Target, an endoribonuclease L-PSP family protein from Gammaproteobacteria: MTIKRIHPSERFCEISIYNGIAYFAGQVPEETLEKNAYEQTKEVLSLIDKLLAEIGSHKGNILNAQIFLADMQDYAQLNQAWDEWVDRSNPPSRATVEAKLAVPEWKVEIVITAAV

Starting nanobody, numbered sequentially along the chain: QVQLVESGGGLVQAGDSLRLSCAASGRTDSIKNMAWFRQAPGKEREFVAAIRWSGDVAYYADSVRGRFTISKDNAKNTVNLRMNSLKSEDTAIYYCAANTGTRIFYFYLGGSGDYWGQGTQVTVSS

Modelled complex:
Amino acid sequence: MTIKRIHPSERFCEISIYNGIAYFAGQVPEETLEKNAYEQTKEVLSLIDKLLAEIGSHKGNILNAQIFLADMQDYAQLNQAWDEWVDRSNPPSRATVEAKLAVPEWKVEIVITAAV
Amino acid sequence: QVQLVESGGGLVQAGDSLRLSCAASGRTDSIKNMAWFRQAPGKEREFVAAIRWSGDVAYYADSVRGRFTISKDNAKNTVNLRMNSLKSEDTAIYYCAANTGTRIFYFYLGGSGDYWGQGTQVTVSS
């Protein structure tokens, strides 16, 4: 079995696929940098949906989601966006922790794995 | 393919301003983001600023935030870097870069672009 790499660059790729499992680079907001965590989470989840579709998968195939918040006070706003989006019949396992993110304007970063 | 040509470099004194320009030609419809990088003698190339081609999003390295401004003219296929309050530490070859990916932060996180210009020298004397 070979590793498939989606959208590679010099330092990393967007998705690595091996043995039926896709490992995603962390997804972060770009268009909503001035918005609150609810809007940034909505953007991040939409980016995840687009990448899943690109590899022939969908949110119901997400295995695990690791969520990083810049500030845990945003937990409720994160969950508001998440609860509107999640496949309630096939929810992923999930962890949410606070972490200083690479760009100060990022309020949220989400790393997923998914079945393909 | 995409060709990028920088202009506007030169010798200036500390505190001066300078404007760099980068003209894109070729398959410019594939460009999603444009950026400036710089490389000082004996140092690795470093990210300076990036701008999304189809929007208003711009991002700056901390070392230039507040002093440098990136802007674009889509009709002329150019990106510009206005550099104010120049310091000797800004002395470098400045490179224009473009990418075809949708994420503007690939320049910063990835440290590279898909297409590069030849560079233009900026020298700031004290």

All structures and binding effects described here came from a prediction model, and none was measured at the bench.

## Round 1

Three edits were made in the binder's CDR3: I to L at position 104, L to E at 109 and S to G at 112. I104 had gripped target E30 through packing and a backbone hydrogen bond. L109 had lain against target F12 and W106, its backbone bonded to R11, and S112 had hydrogen-bonded to target E10.

Computed binding went down, and the starting design remained the current lead. No reliable pose emerged. Placing a charge against two aromatic rings may have been costly, but the edits could not be separated.

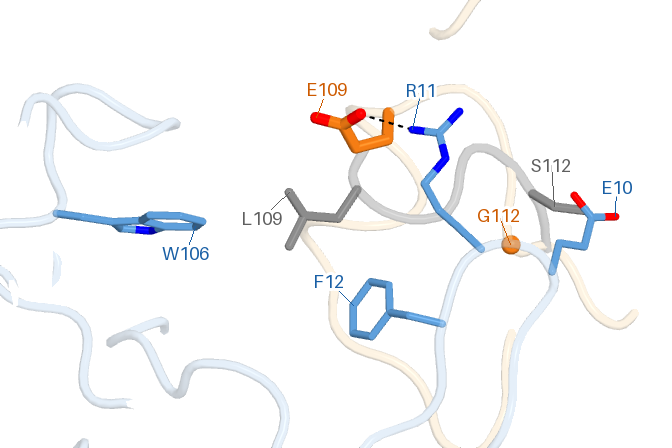
L to E at 109 and S to G at 112 near target E10, R11, F12 and W106, with old side chains gray, new ones orange and target residues blue. Each close-up shows one of several predicted models, with close polar atoms joined by dashes; the text goes by what most predictions agree on, which may be fewer bonds.

## Round 2

The edit was Y to H at CDR3 position 106, where the tyrosine had only grazed target F12 and E14.

Computed binding held about level, and the edit was not kept. Histidine packed against F12 and hydrogen-bonded to E14, while binder R52 stopped packing on target E31. The gain and loss may have cancelled.

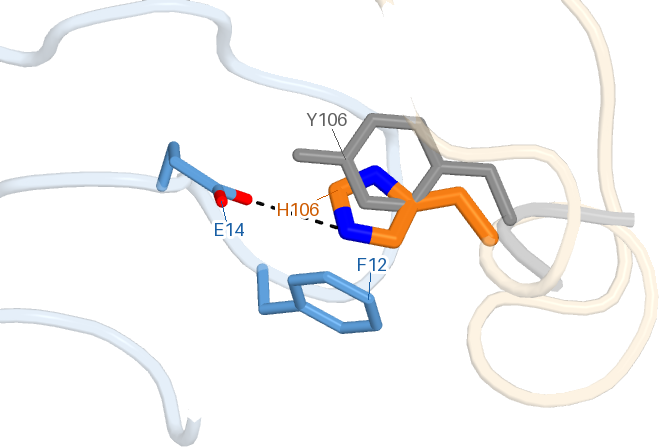
Y to H at 106 beside target F12 and E14.

## Round 3

This round paired Y to E at CDR2 position 59 with R to T at CDR3 position 103. Y59 had rested on target V103. R103 had formed a salt bridge with target E14, packed on E30 and bonded to the G26 backbone.

The modelled interface deteriorated, so both were dropped. The model could not place the binder with confidence. Adding a negative charge and removing a positive one probably suited this glutamate-rich surface poorly.

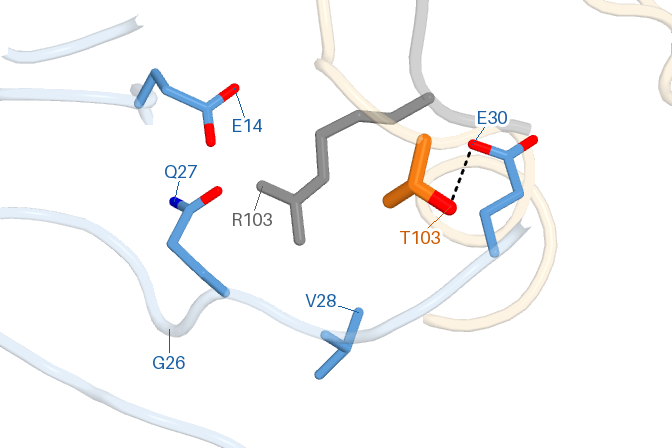
R to T at 103 among target E14, G26, Q27, V28 and E30.

## Round 4

G to W at CDR3 position 110 replaced a residue in faint contact with target E10, R11 and F12.

Computed binding fell, leaving the current lead in place. The pose became uncertain. The indole may have crowded that target loop, or CDR3 may have needed a backbone shape that glycine adopts easily.

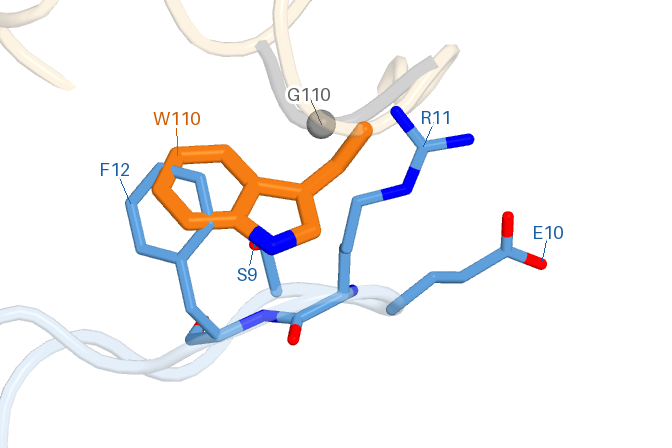
G to W at 110, laid onto the earlier design's pose near target S9, E10, R11 and F12.

## Round 5

The edit was Y to I at CDR3 position 108, whose ring had packed against target V103.

The modelled interface improved, and this variant became the current lead. Isoleucine scarcely reached V103, binder R103 stopped packing on target E30, and binder S112 let go of target E10. These losses did not explain the gain.

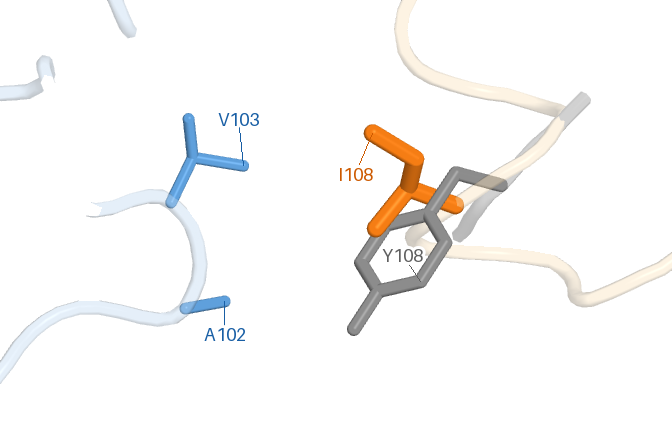
Y to I at 108 next to target A102 and V103.

## Round 6

R to H at position 103 replaced the arginine that paired with target E14 and bonded to the G26 backbone.

Computed binding was essentially unchanged, and the current lead kept its arginine. Histidine bonded to the backbone of target V28 and packed on E30. Binder T102 picked up target H7 and E14, and binder Y59 reached target L33, though binder F105 lost its packing on E30. The new contacts apparently made up for the salt bridge.

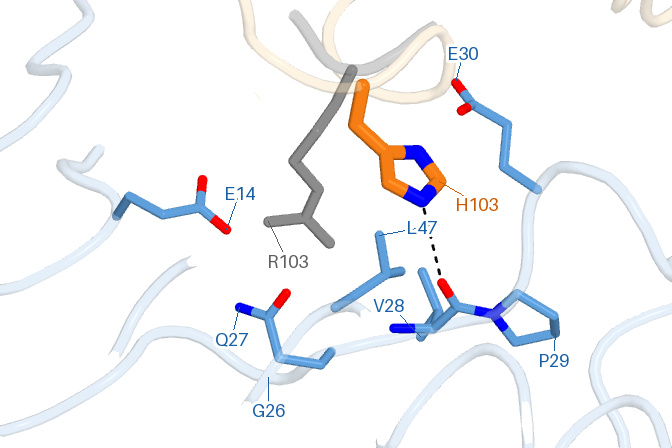
R to H at 103 among target E14, G26, V28, E30 and L47.

## Round 7

The edits were R to D at CDR2 position 52, Y to F at 59 and G to Y at 110. R52 had formed salt bridges with target E30 and E31. Y59 had packed on target V103 and E105, hydrogen-bonding to the latter, and G110 had brushed target R11 and F12.

Computed binding dropped sharply, and the set was discarded. With no dependable pose, the cause was unclear. Aspartate facing two glutamates was a likely liability, as was another large ring at 110.

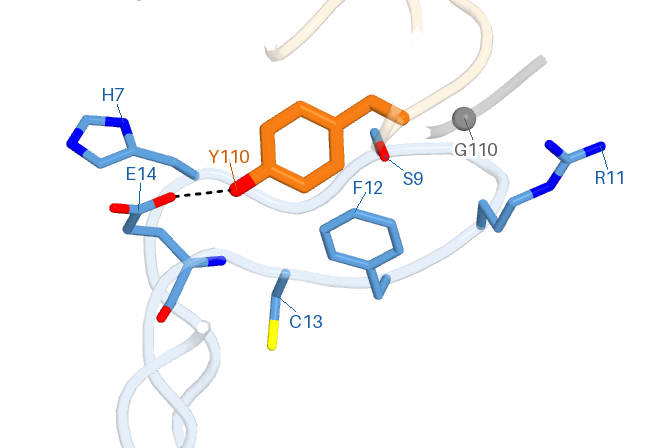
G to Y at 110 near target S9, R11, F12 and E14.

## Round 8

Two CDR3 edits came together, G to S at position 101 and F to Y at 105. G101 had made no lasting contact, while F105 had packed on target E30, L33, V103 and W106.

Computed binding went up, and both entered the current lead. Y105 lay against target F12, V28 and W106 and hydrogen-bonded to E14, while S101 just skimmed target H7. Binder V57 and Y59 packed on target L33, and binder R103 traded target G26 for Q27. The added hydroxyl plausibly anchored the ring in a new spot, though serine may have contributed.

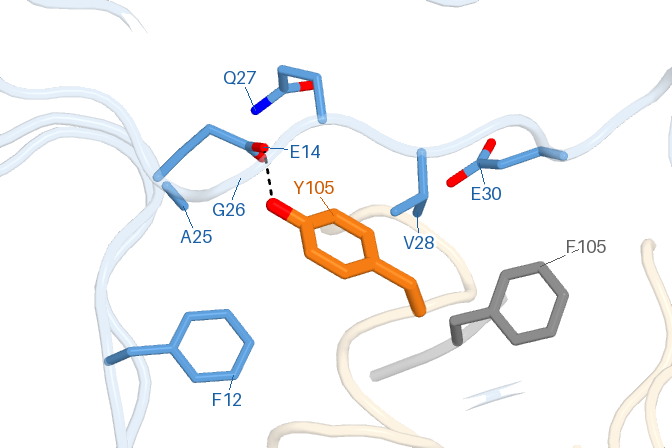
F to Y at 105 among target F12, E14, Q27, V28 and E30.

## Round 9

This round combined R to K at position 52, G to S at CDR2 position 55 and Y to H at 106. R52 had paired with target E30 and E31, and G55 had lacked a stable partner. Y106 by now packed on target S9 and F12 and hydrogen-bonded to E14 and the H7 backbone.

The modelled interface improved, and all three were carried forward. K52 preserved both salt bridges, S55 hydrogen-bonded to E31, and H106 bonded to S9 and E14 while packing on F12. Binder Y105 gained a bond to target Q27 but lost its E14 bond and V28 packing, and binder R103 lost its E14 salt bridge. Extra hydrogen-bond donors around the glutamates may have helped, though histidine alone had been neutral in an earlier background.

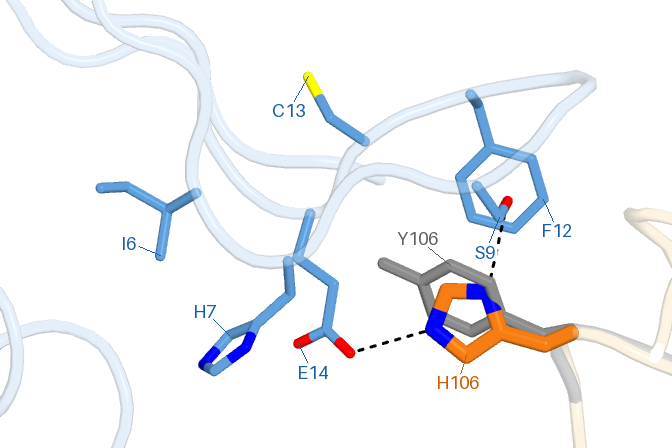
Y to H at 106 beside target H7, S9, F12 and E14.

## Round 10

The edits were Y to A at position 59, I to Y at 104 and I to G at 108. Y59 had spanned target E30, L33, V103 and W106 and bonded to the E30 backbone. I104 had held E30, and I108 had hardly met V103.

The modelled interface deteriorated badly, and none was retained. The binder had no convincing placement. Removing the ring at 59 probably left a hydrophobic patch uncovered, although the CDR3 edits could also have been responsible.

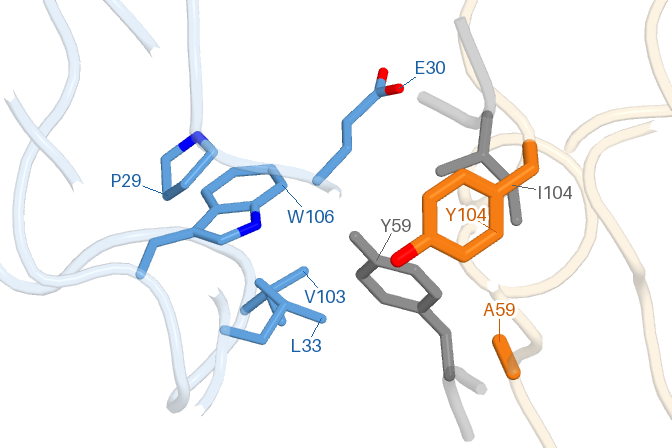
Y to A at 59 and I to Y at 104 near target E30, L33, V103 and W106.

## Round 11

Next came V to I at CDR2 position 57, Y to D at 59 and Y to W at 105. V57 had packed on target E31 and L33, and Y59 on the patch around L33 and V103. Y105 had packed on target F12 and E14 and bonded to Q27 and, through its backbone, E30.

Computed binding went down steeply, and the current lead stood. No trustworthy complex was predicted. Aspartate would be a poor cover for a hydrophobic patch, and tryptophan may have been too wide at 105.

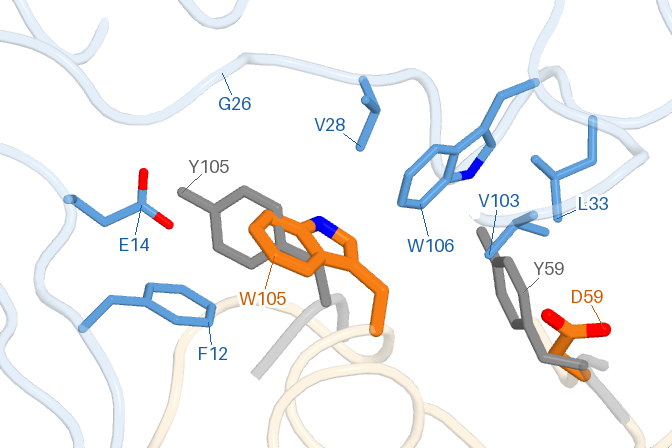
Y to W at 105 and Y to D at 59 near target F12, E14, L33, V103 and W106.

## Round 12

The CDR3 edits were N to G at position 99, F to L at 107 and G to A at 113. None of the old residues had touched the target consistently.

Computed binding rose, making this the current lead. The new residues also stayed clear of the target, but binder Y105 regained its hydrogen bond to target E14, and binder L109 came off target F12. The benefit was presumably indirect, through the shape of CDR3.

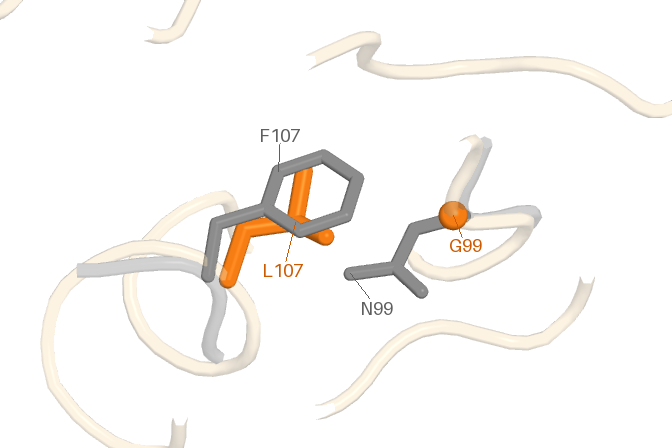
N to G at 99 and F to L at 107, with no target residue close enough to draw.

## Round 13

This round made A to I at CDR2 position 58, I to K at 104 and Y to L at 105. A58 had lightly touched target L33. I104 and Y105 had both bonded to target E30 through their backbones, with Y105 also engaging F12, E14 and Q27.

The modelled interface suffered a large deterioration, and the edits were set aside. No pose was credible. Leucine could not have supplied tyrosine's side-chain hydrogen bonds, which may have been part of the cost.

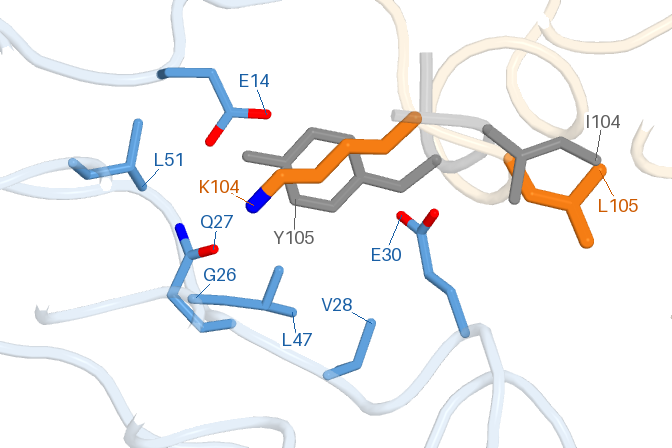
Y to L at 105 and I to K at 104 near target E14, Q27, V28, E30 and L47.

## Round 14

A to P at position 58 accompanied Y to F at 105. The alanine had sat at the edge of target L33, and the tyrosine had hydrogen-bonded to target E14 and Q27.

Computed binding fell a long way, so neither was adopted. The binder's position was unresolved. Losing the hydroxyl may have hurt, but earlier leads had tolerated F105, so distortion of the CDR2 backbone by proline was also a suspect.

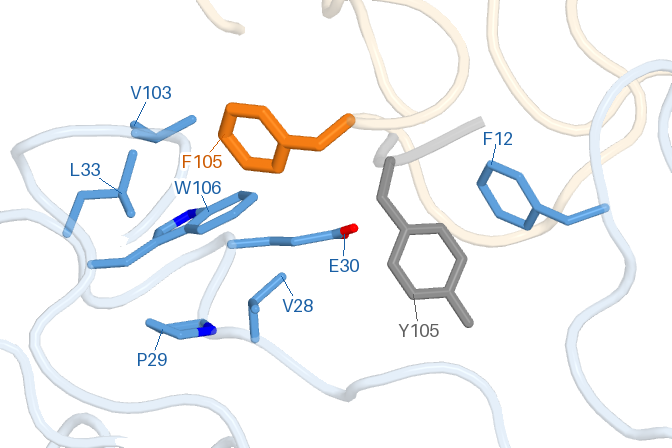
Y to F at 105 near target F12, V28, E30, V103 and W106.

## Round 15

The single edit was R to V at position 103. The arginine now formed a salt bridge with target E30, bonded to Q27 and reached L47 on a helix.

Computed binding went down markedly, and arginine stayed. The model found no firm pose. Since histidine had been tolerated earlier, this site probably needed reach and hydrogen bonding more than a full charge, and valine offered neither.

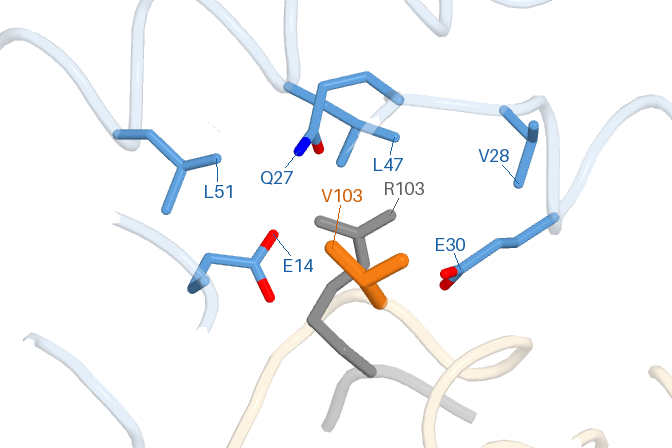
R to V at 103 among target E14, Q27, E30, L47 and L51.

## Round 16

The edits were V to S at position 57, I to T at 104 and Y to N at 105. V57 had packed on target E31 and L33, I104 on E30, and Y105 on F12 and E14.

The modelled interface deteriorated severely, and the current lead was unchanged. No well-defined pose remained. Three small polar replacements likely gave up too much packing surface.

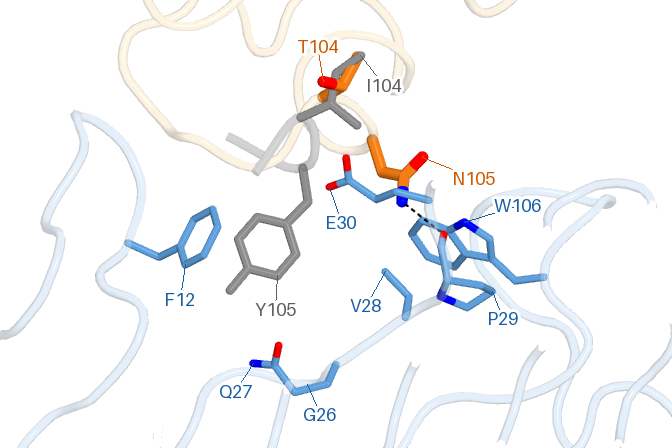
Y to N at 105 and I to T at 104 near target F12, Q27, E30 and W106.

## The final design

The best design came from round 12, with a confidently modelled interface and computed binding far above the start. It carried the edits from rounds 5, 8, 9 and 12.

Final nanobody: QVQLVESGGGLVQAGDSLRLSCAASGRTDSIKNMAWFRQAPGKEREFVAAIKWSSDVAYYADSVRGRFTISKDNAKNTVNLRMNSLKSEDTAIYYCAAGTSTRIYHLILGGSADYWGQGTQVTVSS

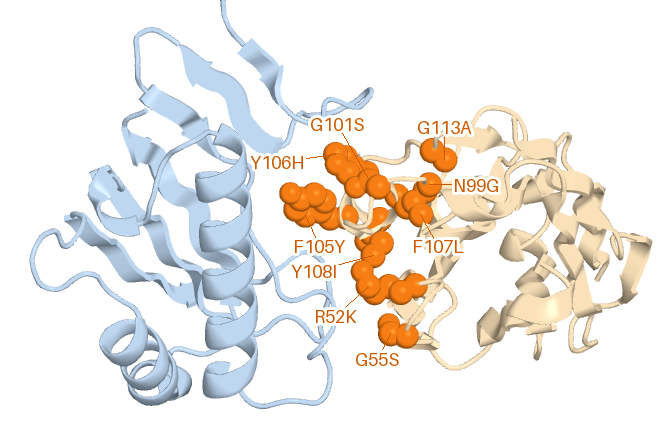
The final complex, with the target pale blue, the binder pale orange and side chains that differ from the start as orange spheres.

## What the target wants

The predictions favored positive charges and hydrogen-bond donors around the target's glutamates. Binder K52 paired with target E30 and E31, S55 bonded to E31, and R103 engaged E30 and Q27. The backbones of binder I104 and Y105 also held E30, while the polar rings of Y105 and H106 bonded to target E14 and packed on F12. At the periphery, binder framework R65 paired with target E105.

They also favored hydrophobic cover for target L33, V103 and W106, supplied by binder V57, Y59 and L109, and a modest aliphatic residue over tyrosine at binder 108.

The clearest things to avoid, each computed as a single edit, were tryptophan at binder 110 and valine at 103. Acidic residues at binder 52, 59 or 109, and replacements for Y59, I104 or Y105, were disfavored only in combination with other edits, so those warnings were less certain.